The starting design was a nanobody directed at a YsxB-like protein from an unclassified Caudoviricetes virus.

Target sequence: MTEVTLHRGDSCSVRCRGHATGAPDVCAAVSCLMYTAAGWLHNTQAAEMVYEKLDSGDAYLRWHGGEWLYDLLKIGFLQLEKAAPKKISVKF

Starting nanobody: QVQLVESGGGSVQAGGSLRLSCAASGYTDSIVNIAWFRQAPGKGDERVAVISLYVDYTNYADSVKGRFTISQDNAKNTVYLQMNSLKPEDTALYYCASVLQLSVSKWEKNWGQGTQVTVSS

Folding the sequences together gives this model.
């Protein structure tokens, strides 16, 4: 199961831990969301990247500003949870 | 590997204009953005302007908004910083930096050596 933790306060963060075992489509979707978020942060530098870790089974991004990116990711992960509730869990 | 070379610096009177160039060479297809930074005496580095090469996005420091414009040559590999209405406070070493995408999940920064801009009263 992939556990996604989202936080919004002084900074925004998203952490993904674990694998959606037996669901390669869910794993690919989680990777796409996290890699795209990192890509946006690197391409635009519109928000300040504070921390970046994109390892297999443990991905974590934290940034200042860019609150619309947080909202976009929250929507994406909540949609994945609704589509695959036994494979992905979203927490705040 | 990517090399960045700045040019176009020099001395100018307040109110004048300069155009800086950042020429990129090597594996330039890996570059996702180019940014201009400046380092003034007694101050830390300031990110002045950023241009994303994948999307139509530019961003400017508040101190230069409306006076500086970052742009890209259509032949690519060169990014410009047009600096208008220059002030003595704009005096700094200006250098460009690039972000390179090495893989879907890895990025690397690369830096030029800089070009001096001096604005006299």
């Amino acid at each position: 199961m992939t556990e996604v933790t989202l936080h919004r306060g002084d900074s925004c963060s998203v952490r993904c831990r674990g694998h959606a075992t037996g669901a390669p489509d869910v794993c690919a979707a989680v990777s796409c969301l996290m890699y795209t978020a990192a890509g946006w942060l690197h391409n635009t530098q519109a928000a300040e990247m504070v921390y970046e870790k994109l390892d297999s089974g443990d991905a974590y991004l934290r940034w200042h500003g860019g609150e619309w990116l947080y909202d976009l990711l929250k929507i994406g992960f909540l949609q994945l949870e609704k589509a695959a509730p036994k494979k992905i869990s979203v927490k705040f | 590997q990517v090399q960045l070379v700045e040019s176009g610096g020099g001395s100018v009177q307040a109110g004048g204009s300069l155009r800086l160039s950042c020429a990129a060479s090597g594996y330039t297809d890996s570059i996702v953005n180019i940014a201009w930074f400046r380092q003034a005496p007694g101050k830390g580095d300031e990110r002045v302007a950023v241009i994303s090469l994948y999307v139509d996005y530019t961003n400017y420091a508040d101190s230069v908004k409306g006076r500086f414009t970052i742009s890209q040559d259509n032949a690519k590999n060169t990014v410009y910083l047009q600096m208008n209405s220059l002030k003595p406070e704009d005096t700094a070493l200006y250098y460009c930096a690039s972000v390179l995408q090495l893989s879907v999940s890895k990025w690397e920064k690369n830096w030029g050596q800089g070009t001096q801009v001096t604005v006299s009263s």

Numbering runs sequentially along each chain, not by an antibody scheme. The nanobody's CDR3 lay against the target's helical Y35, A38, G39 and H42 and its strand residue L54. CDR1 met H42 and N43, CDR2 reached T44 and A46, and framework R47 hydrogen-bonded to the target's loop residue Q45. All structures here, and every rise, fall or standstill in affinity, were computed rather than measured. Mutations always refer to the nanobody.

## Design 1

S52→G removed a CDR2 side chain that grazed the target's N43, while S105→M lengthened a CDR3 residue resting on target Y35 and L54. Predicted affinity decreased sharply, and no reliable binding pose emerged. Glycine may have loosened CDR2, or methionine may have disturbed CDR3.

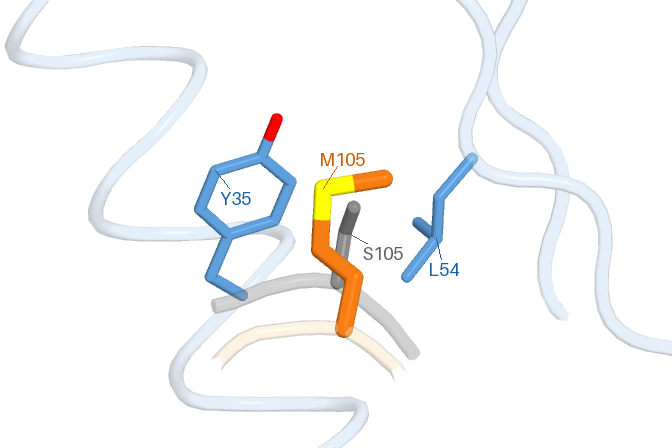
S105→M beside target Y35 and L54, with the old side chain gray, the new one orange and target residues blue. Only one of the repeated predictions is pictured each time, with dashes for its possible hydrogen bonds; a bond that most other predictions lack is treated as absent in the text.

## Design 2

N33→S shortened a CDR1 residue hydrogen-bonded to the target backbone at H42 and N43, and S105→W enlarged the neighbor of target Y35 and L54. Predicted affinity decreased. S33 kept the H42 bond, leaned on N43 and bonded to Q45, but W105 reached only Y35. The nanobody's V104 lost Y35 and R47 lost its bond to the Q45 side chain, suggesting a shifted fit.

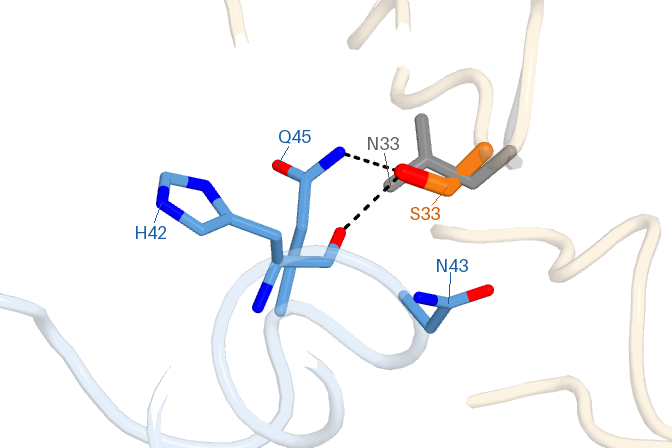
N33→S with target H42, N43 and Q45.

## Design 3

Y57→K replaced a CDR2 ring lying on target T44 and A46, and S105→L altered the contact with target Y35 and L54. A large decrease in predicted affinity followed, with no trustworthy pose. Lysine may have suited that uncharged patch poorly, though leucine could equally have been responsible.

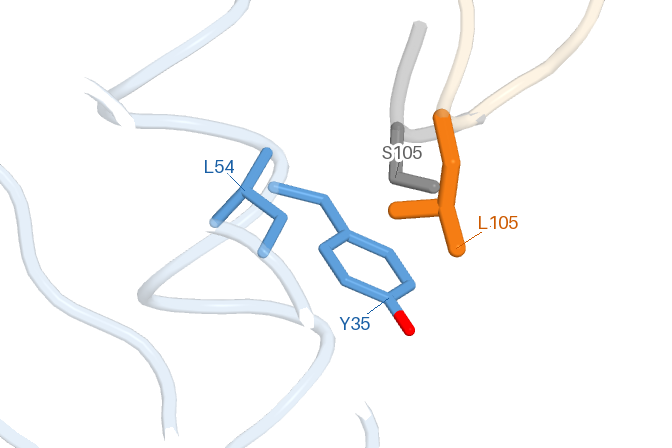
S105→L with target Y35 and L54.

## Design 4

V32→T added a hydroxyl to a CDR1 residue touching target N43, and Y54→M replaced a CDR2 ring that only brushed it. Predicted affinity was essentially unchanged, so the starting design remained the current lead. T32 hydrogen-bonded to N43, M54 settled against it, and the nanobody's N33 gained contacts with N43 and Q45. The new polar bonds may merely have repaid the cost of displacing water.

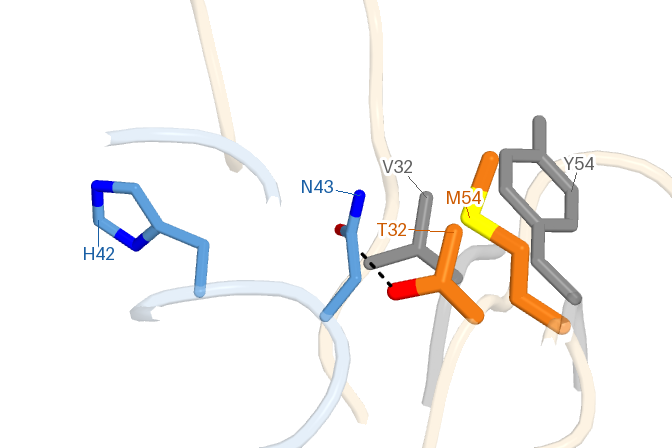
V32→T and Y54→M with target H42 and N43.

## Design 5

V32→T, beside target N43, was paired with W107→S, which removed the CDR3 ring covering target A38, G39 and H42. Predicted affinity fell steeply, and the nanobody could not be placed with confidence. Since T32 had been tolerated in design 4, the lost ring was the likelier cause. Alanine and glycine leave a flat helix face that serine could hardly cover.

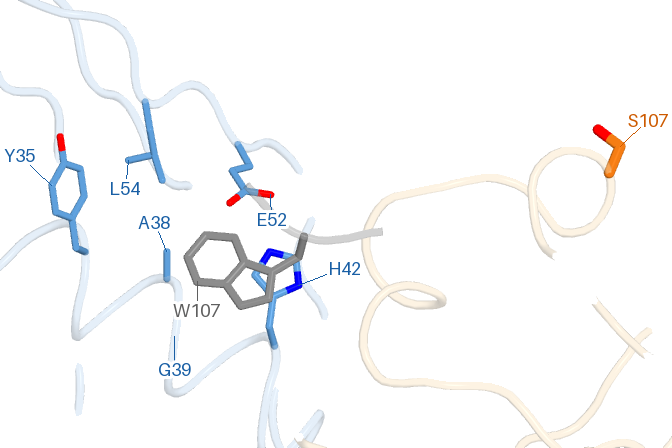
W107→S laid onto the earlier pose, with target Y35, A38, G39, H42, E52 and L54.

## Design 6

N33→S shortened the residue bonded to the target backbone at H42 and N43, and W107→Y put a smaller ring over target A38, G39 and H42. Predicted affinity increased, and both mutations were carried forward in the current lead. S33 bonded to the H42 backbone and to Q45 while touching N43. Y107 retained only H42, which the nanobody's V32 now also reached. The smaller pair may have let CDR1 sit closer to the helix end, but neither could be credited alone.

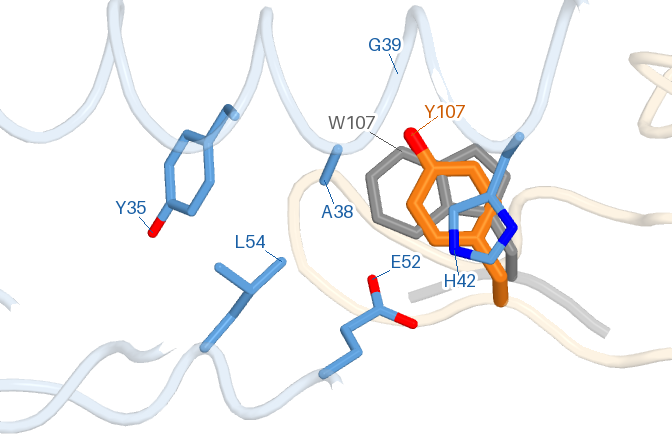
W107→Y with target Y35, A38, G39, H42, E52 and L54.

## Design 7

S33→Y enlarged the serine nestled among target H42, N43 and Q45, while Y107→H changed the ring against H42. The result was a large decrease in predicted affinity and no credible pose. Tyrosine was probably too big for the serine's niche, and the smaller, more polar histidine may have covered H42 less well.

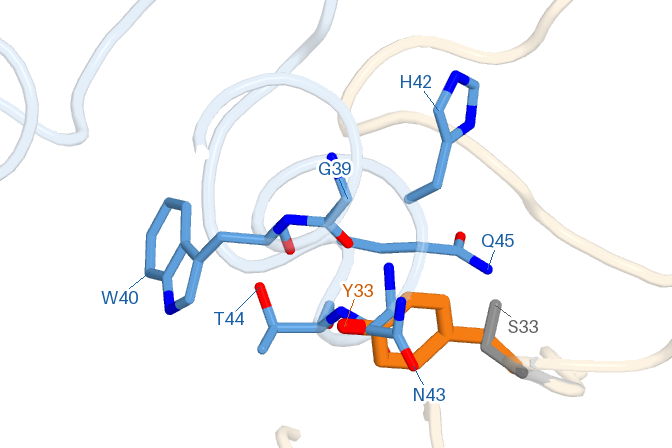
S33→Y laid onto the earlier pose, with target G39, W40, H42, N43, T44 and Q45.

## Design 8

S52→I replaced a serine that, in the current lead, bonded to the target's N43 backbone, and Y57→S removed the ring on target T44 and A46. Predicted affinity held level. I52 lay against N43 and T44, whereas S57 made no lasting contact. The nanobody's S33 switched its backbone bond from H42 to N43, and neighboring contacts rearranged. Isoleucine may have made up for the missing ring.

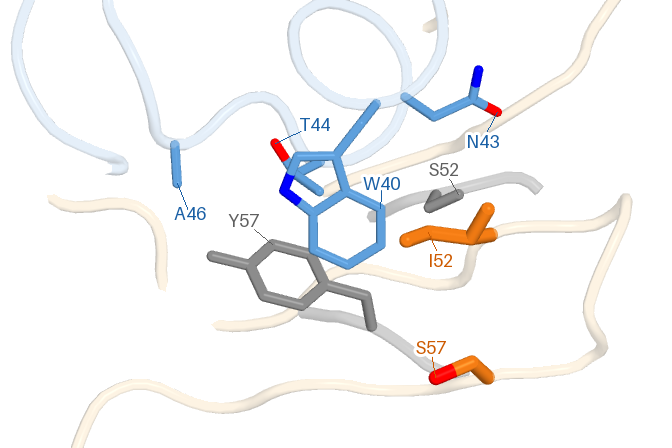
S52→I and Y57→S with target W40, N43, T44 and A46.

## Design 9

A35→N enlarged a CDR1 residue at the fringe of target Q45, and V104→M lengthened a CDR3 contact with target Y35. Predicted affinity went down. Neither side chain found a new partner, while the nanobody's V32 lost H42, S33 lost its Q45 bond and Y57 lost A46. The added bulk may have nudged the nanobody out of position.

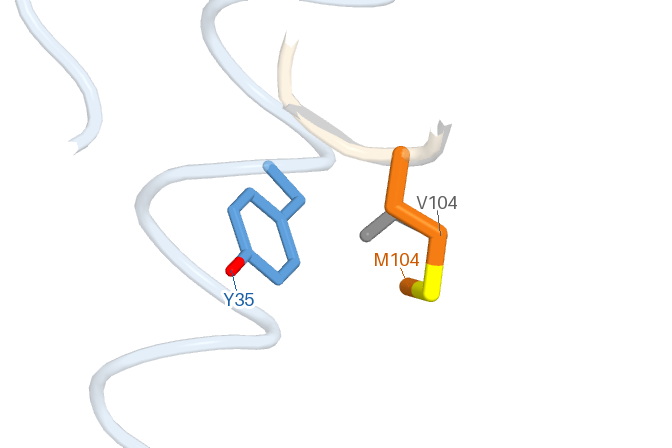
V104→M with target Y35.

## Design 10

V50→E introduced a charge where CDR2 touched target Q45, and V99→Y a ring where CDR3 touched target H42. Predicted affinity decreased greatly, leaving no dependable pose. Burying a carboxylate or crowding H42 could each have explained this.

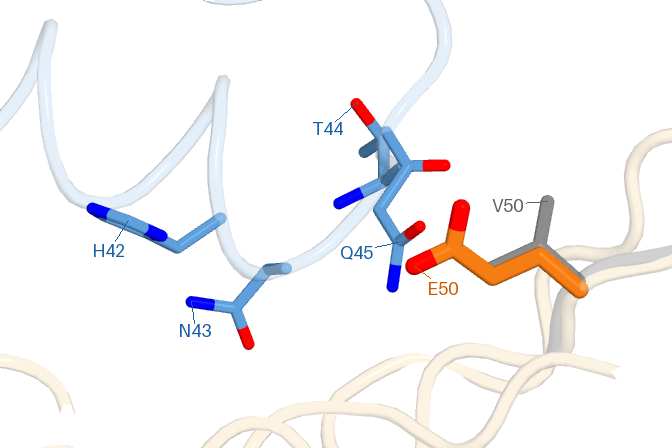
V50→E laid onto the earlier pose, with target H42, N43, T44 and Q45.

## Design 11

Y54→H changed the ring skimming target N43, and S105→Y placed a ring against target Y35 and L54. There was no appreciable change in predicted affinity. H54 stayed peripheral and Y105 kept the serine's partners, so a large side chain evidently could fit at 105, though with no visible benefit.

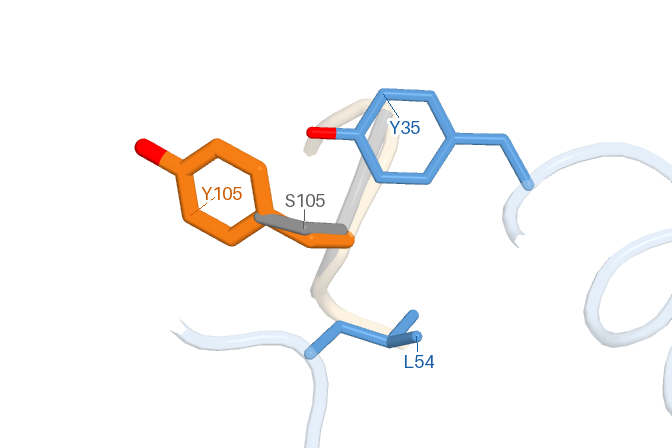
S105→Y with target Y35 and L54.

## Design 12

Y54→V shrank the residue at the edge of target N43, and Y107→W restored the original ring against target H42. Predicted affinity stayed about the same. V54 made firmer contact with N43, and W107 spread over target A38, G39, H42, E52 and L54, but the nanobody's V32 lost H42. Either ring appeared workable at 107.

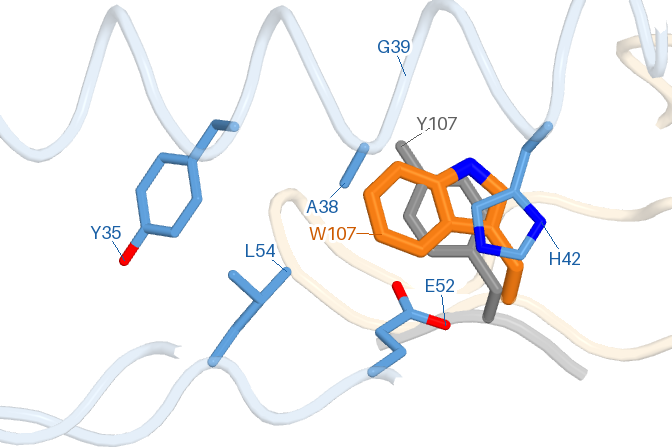
Y107→W with target Y35, A38, G39, H42, E52 and L54.

## Design 13

Y54→H, near target N43, was combined with S105→L, against target Y35 and L54. This time predicted affinity decreased. Design 11 differed only at 105, so leucine was less suitable there than tyrosine. Both touched the same target residues, and the contacts did not explain the gap.

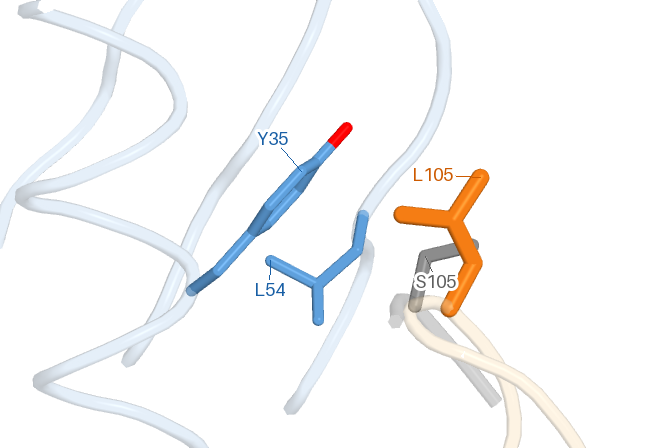
S105→L with target Y35 and L54.

## Design 14

A35→H put a ring at the margin of target Q45, and S105→F put another against target Y35 and L54. Predicted affinity dropped heavily, and no convincing pose was found. Because the similar tyrosine had fitted at 105, crowding by the nanobody's H35 seemed the likelier cause.

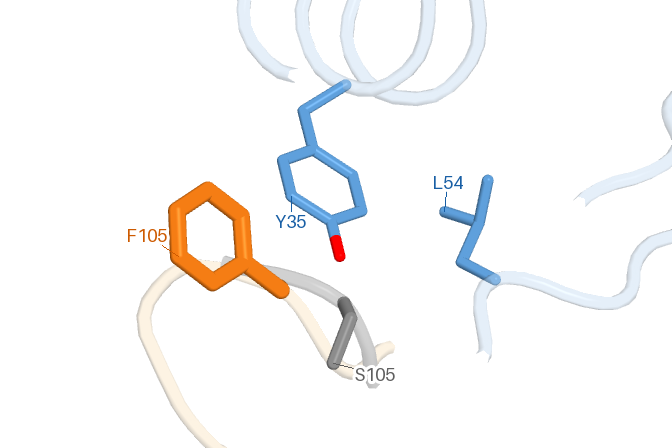
S105→F with target Y35 and L54.

## Design 15

S33→T added a methyl group among target H42, N43 and Q45, and V99→T made a contact with H42 more polar. A decrease in predicted affinity resulted. T33 bonded to the H42 and N43 backbone but no longer to Q45, which bonded to T99 instead. The nanobody's V32 lost H42 and Y57 lost A46, hinting that even small changes here disturbed the seating.

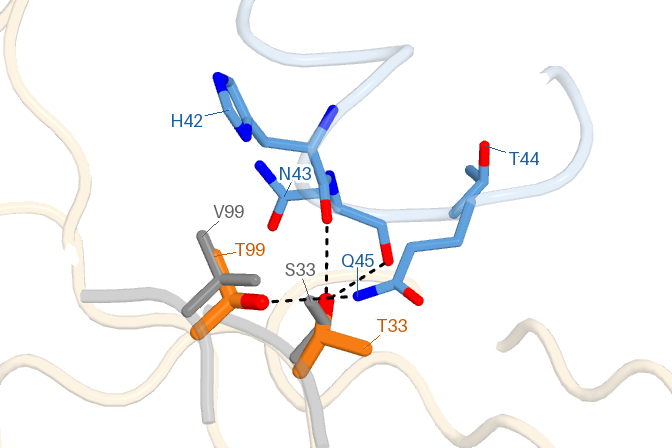
S33→T and V99→T with target H42, N43, T44 and Q45.

## Design 16

V99→H enlarged the residue against target H42, and S105→M extended the one against target Y35 and L54. Predicted affinity declined. Yet H99 bonded to H42 and touched Q45, M105 additionally reached target D55, and Y107 gained A38, with only Y57's contact to A46 lost. The contacts offered no clear explanation.

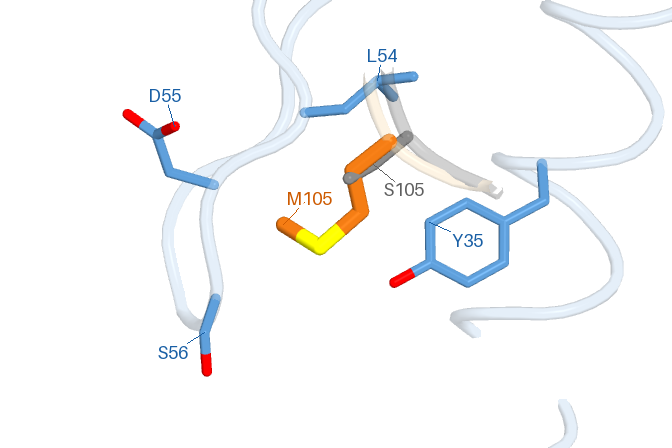
S105→M with target Y35, L54, D55 and S56.

## Design 17

Y54→V and V55→I altered adjacent CDR2 residues that lightly touched target N43 and T44, respectively. Predicted affinity increased, and this became the current lead, retaining S33 and Y107. V54 rested on N43, while I55 only skirted N43 and T44. The nanobody's S52 moved its bond from the N43 backbone to the side chain, and Y57 released A46. CDR2 probably fitted more snugly around N43. Y54→V had brought no gain alongside W107 in design 12, so I55 or the combination may have mattered.

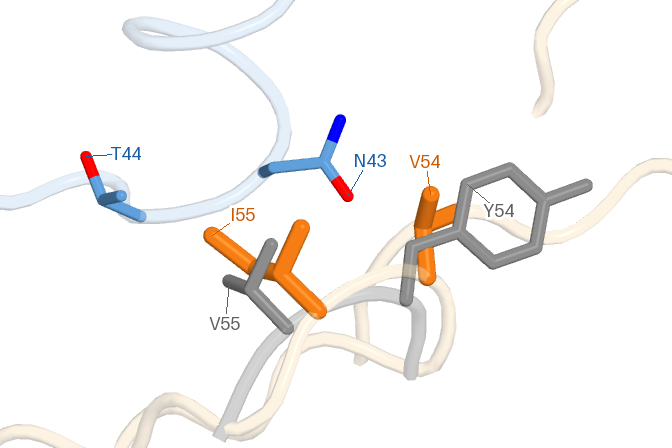
V55→I and Y54→V with target N43 and T44.

## Design 18

V99→T added a hydroxyl beside target H42, and K106→R exchanged a CDR3 residue with no persistent target contact. Predicted affinity was largely unaffected. T99 still touched H42 and R106 remained unengaged. Threonine's valine-like shape probably sufficed, which pointed toward S33→T as the liability in design 15.

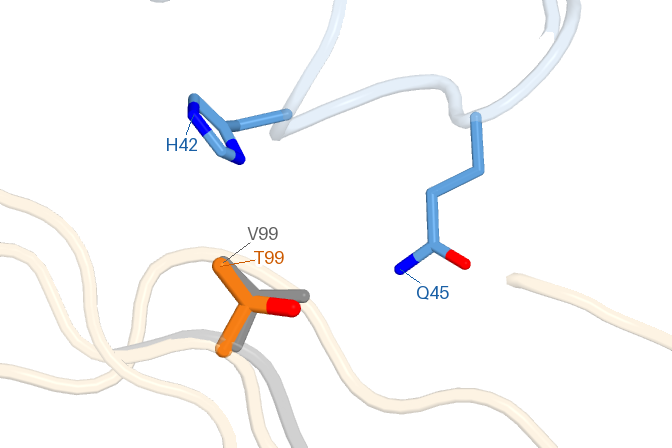
V99→T with target H42 and Q45.

## Design 19

S33→L replaced the serine bonded to target H42 and Q45, and S52→F the serine bonded to target N43. Predicted affinity decreased markedly, and the pose could not be established. Both mutations exchanged hydroxyls for bulky hydrophobic groups, probably crowding the polar helix end.

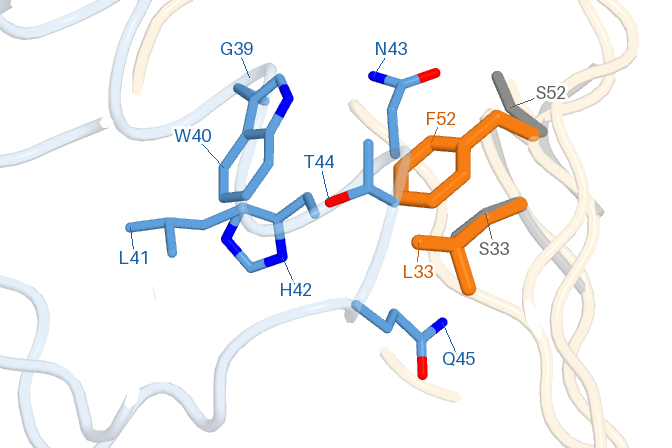
S33→L and S52→F laid onto the earlier pose, with target G39, W40, L41, H42, N43, T44 and Q45.

## What the target wants

Design 17 was the best overall, carrying N33→S, Y54→V, V55→I and W107→Y. Its predicted affinity was far above that of the starting design, although its modelled interface was only moderately certain.

Final nanobody: QVQLVESGGGSVQAGGSLRLSCAASGYTDSIVSIAWFRQAPGKGDERVAVISLVIDYTNYADSVKGRFTISQDNAKNTVYLQMNSLKPEDTALYYCASVLQLSVSKYEKNWGQGTQVTVSS

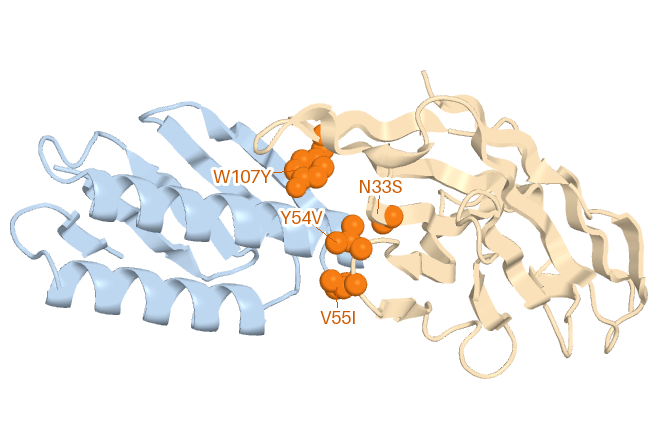
The final complex, with the target pale blue, the nanobody pale orange and the side chains that differ from the start as orange spheres.

The predictions favored a close fit around the target's H42, N43, T44 and Q45. On the nanobody, this meant a small hydrogen-bonding serine at 33, an aromatic tyrosine or tryptophan at 107, and a compact valine or threonine at 99 against H42. V32, S52 and V54 surrounded N43, with I55 nearby and Y57 on T44, while R47 and V50 held Q45. At the other edge, V104 met target Y35 and S105 met target L54.

The predictions disfavored designs with larger residues at nanobody positions 33, 35 or 99, a charge at 50 or 57, or serine or histidine at 107. No design that enlarged 105 improved on the lead, although tyrosine was tolerated. Because mutations came in pairs, these preferences remain inferences, but additional contacts alone were a poor guide to predicted affinity.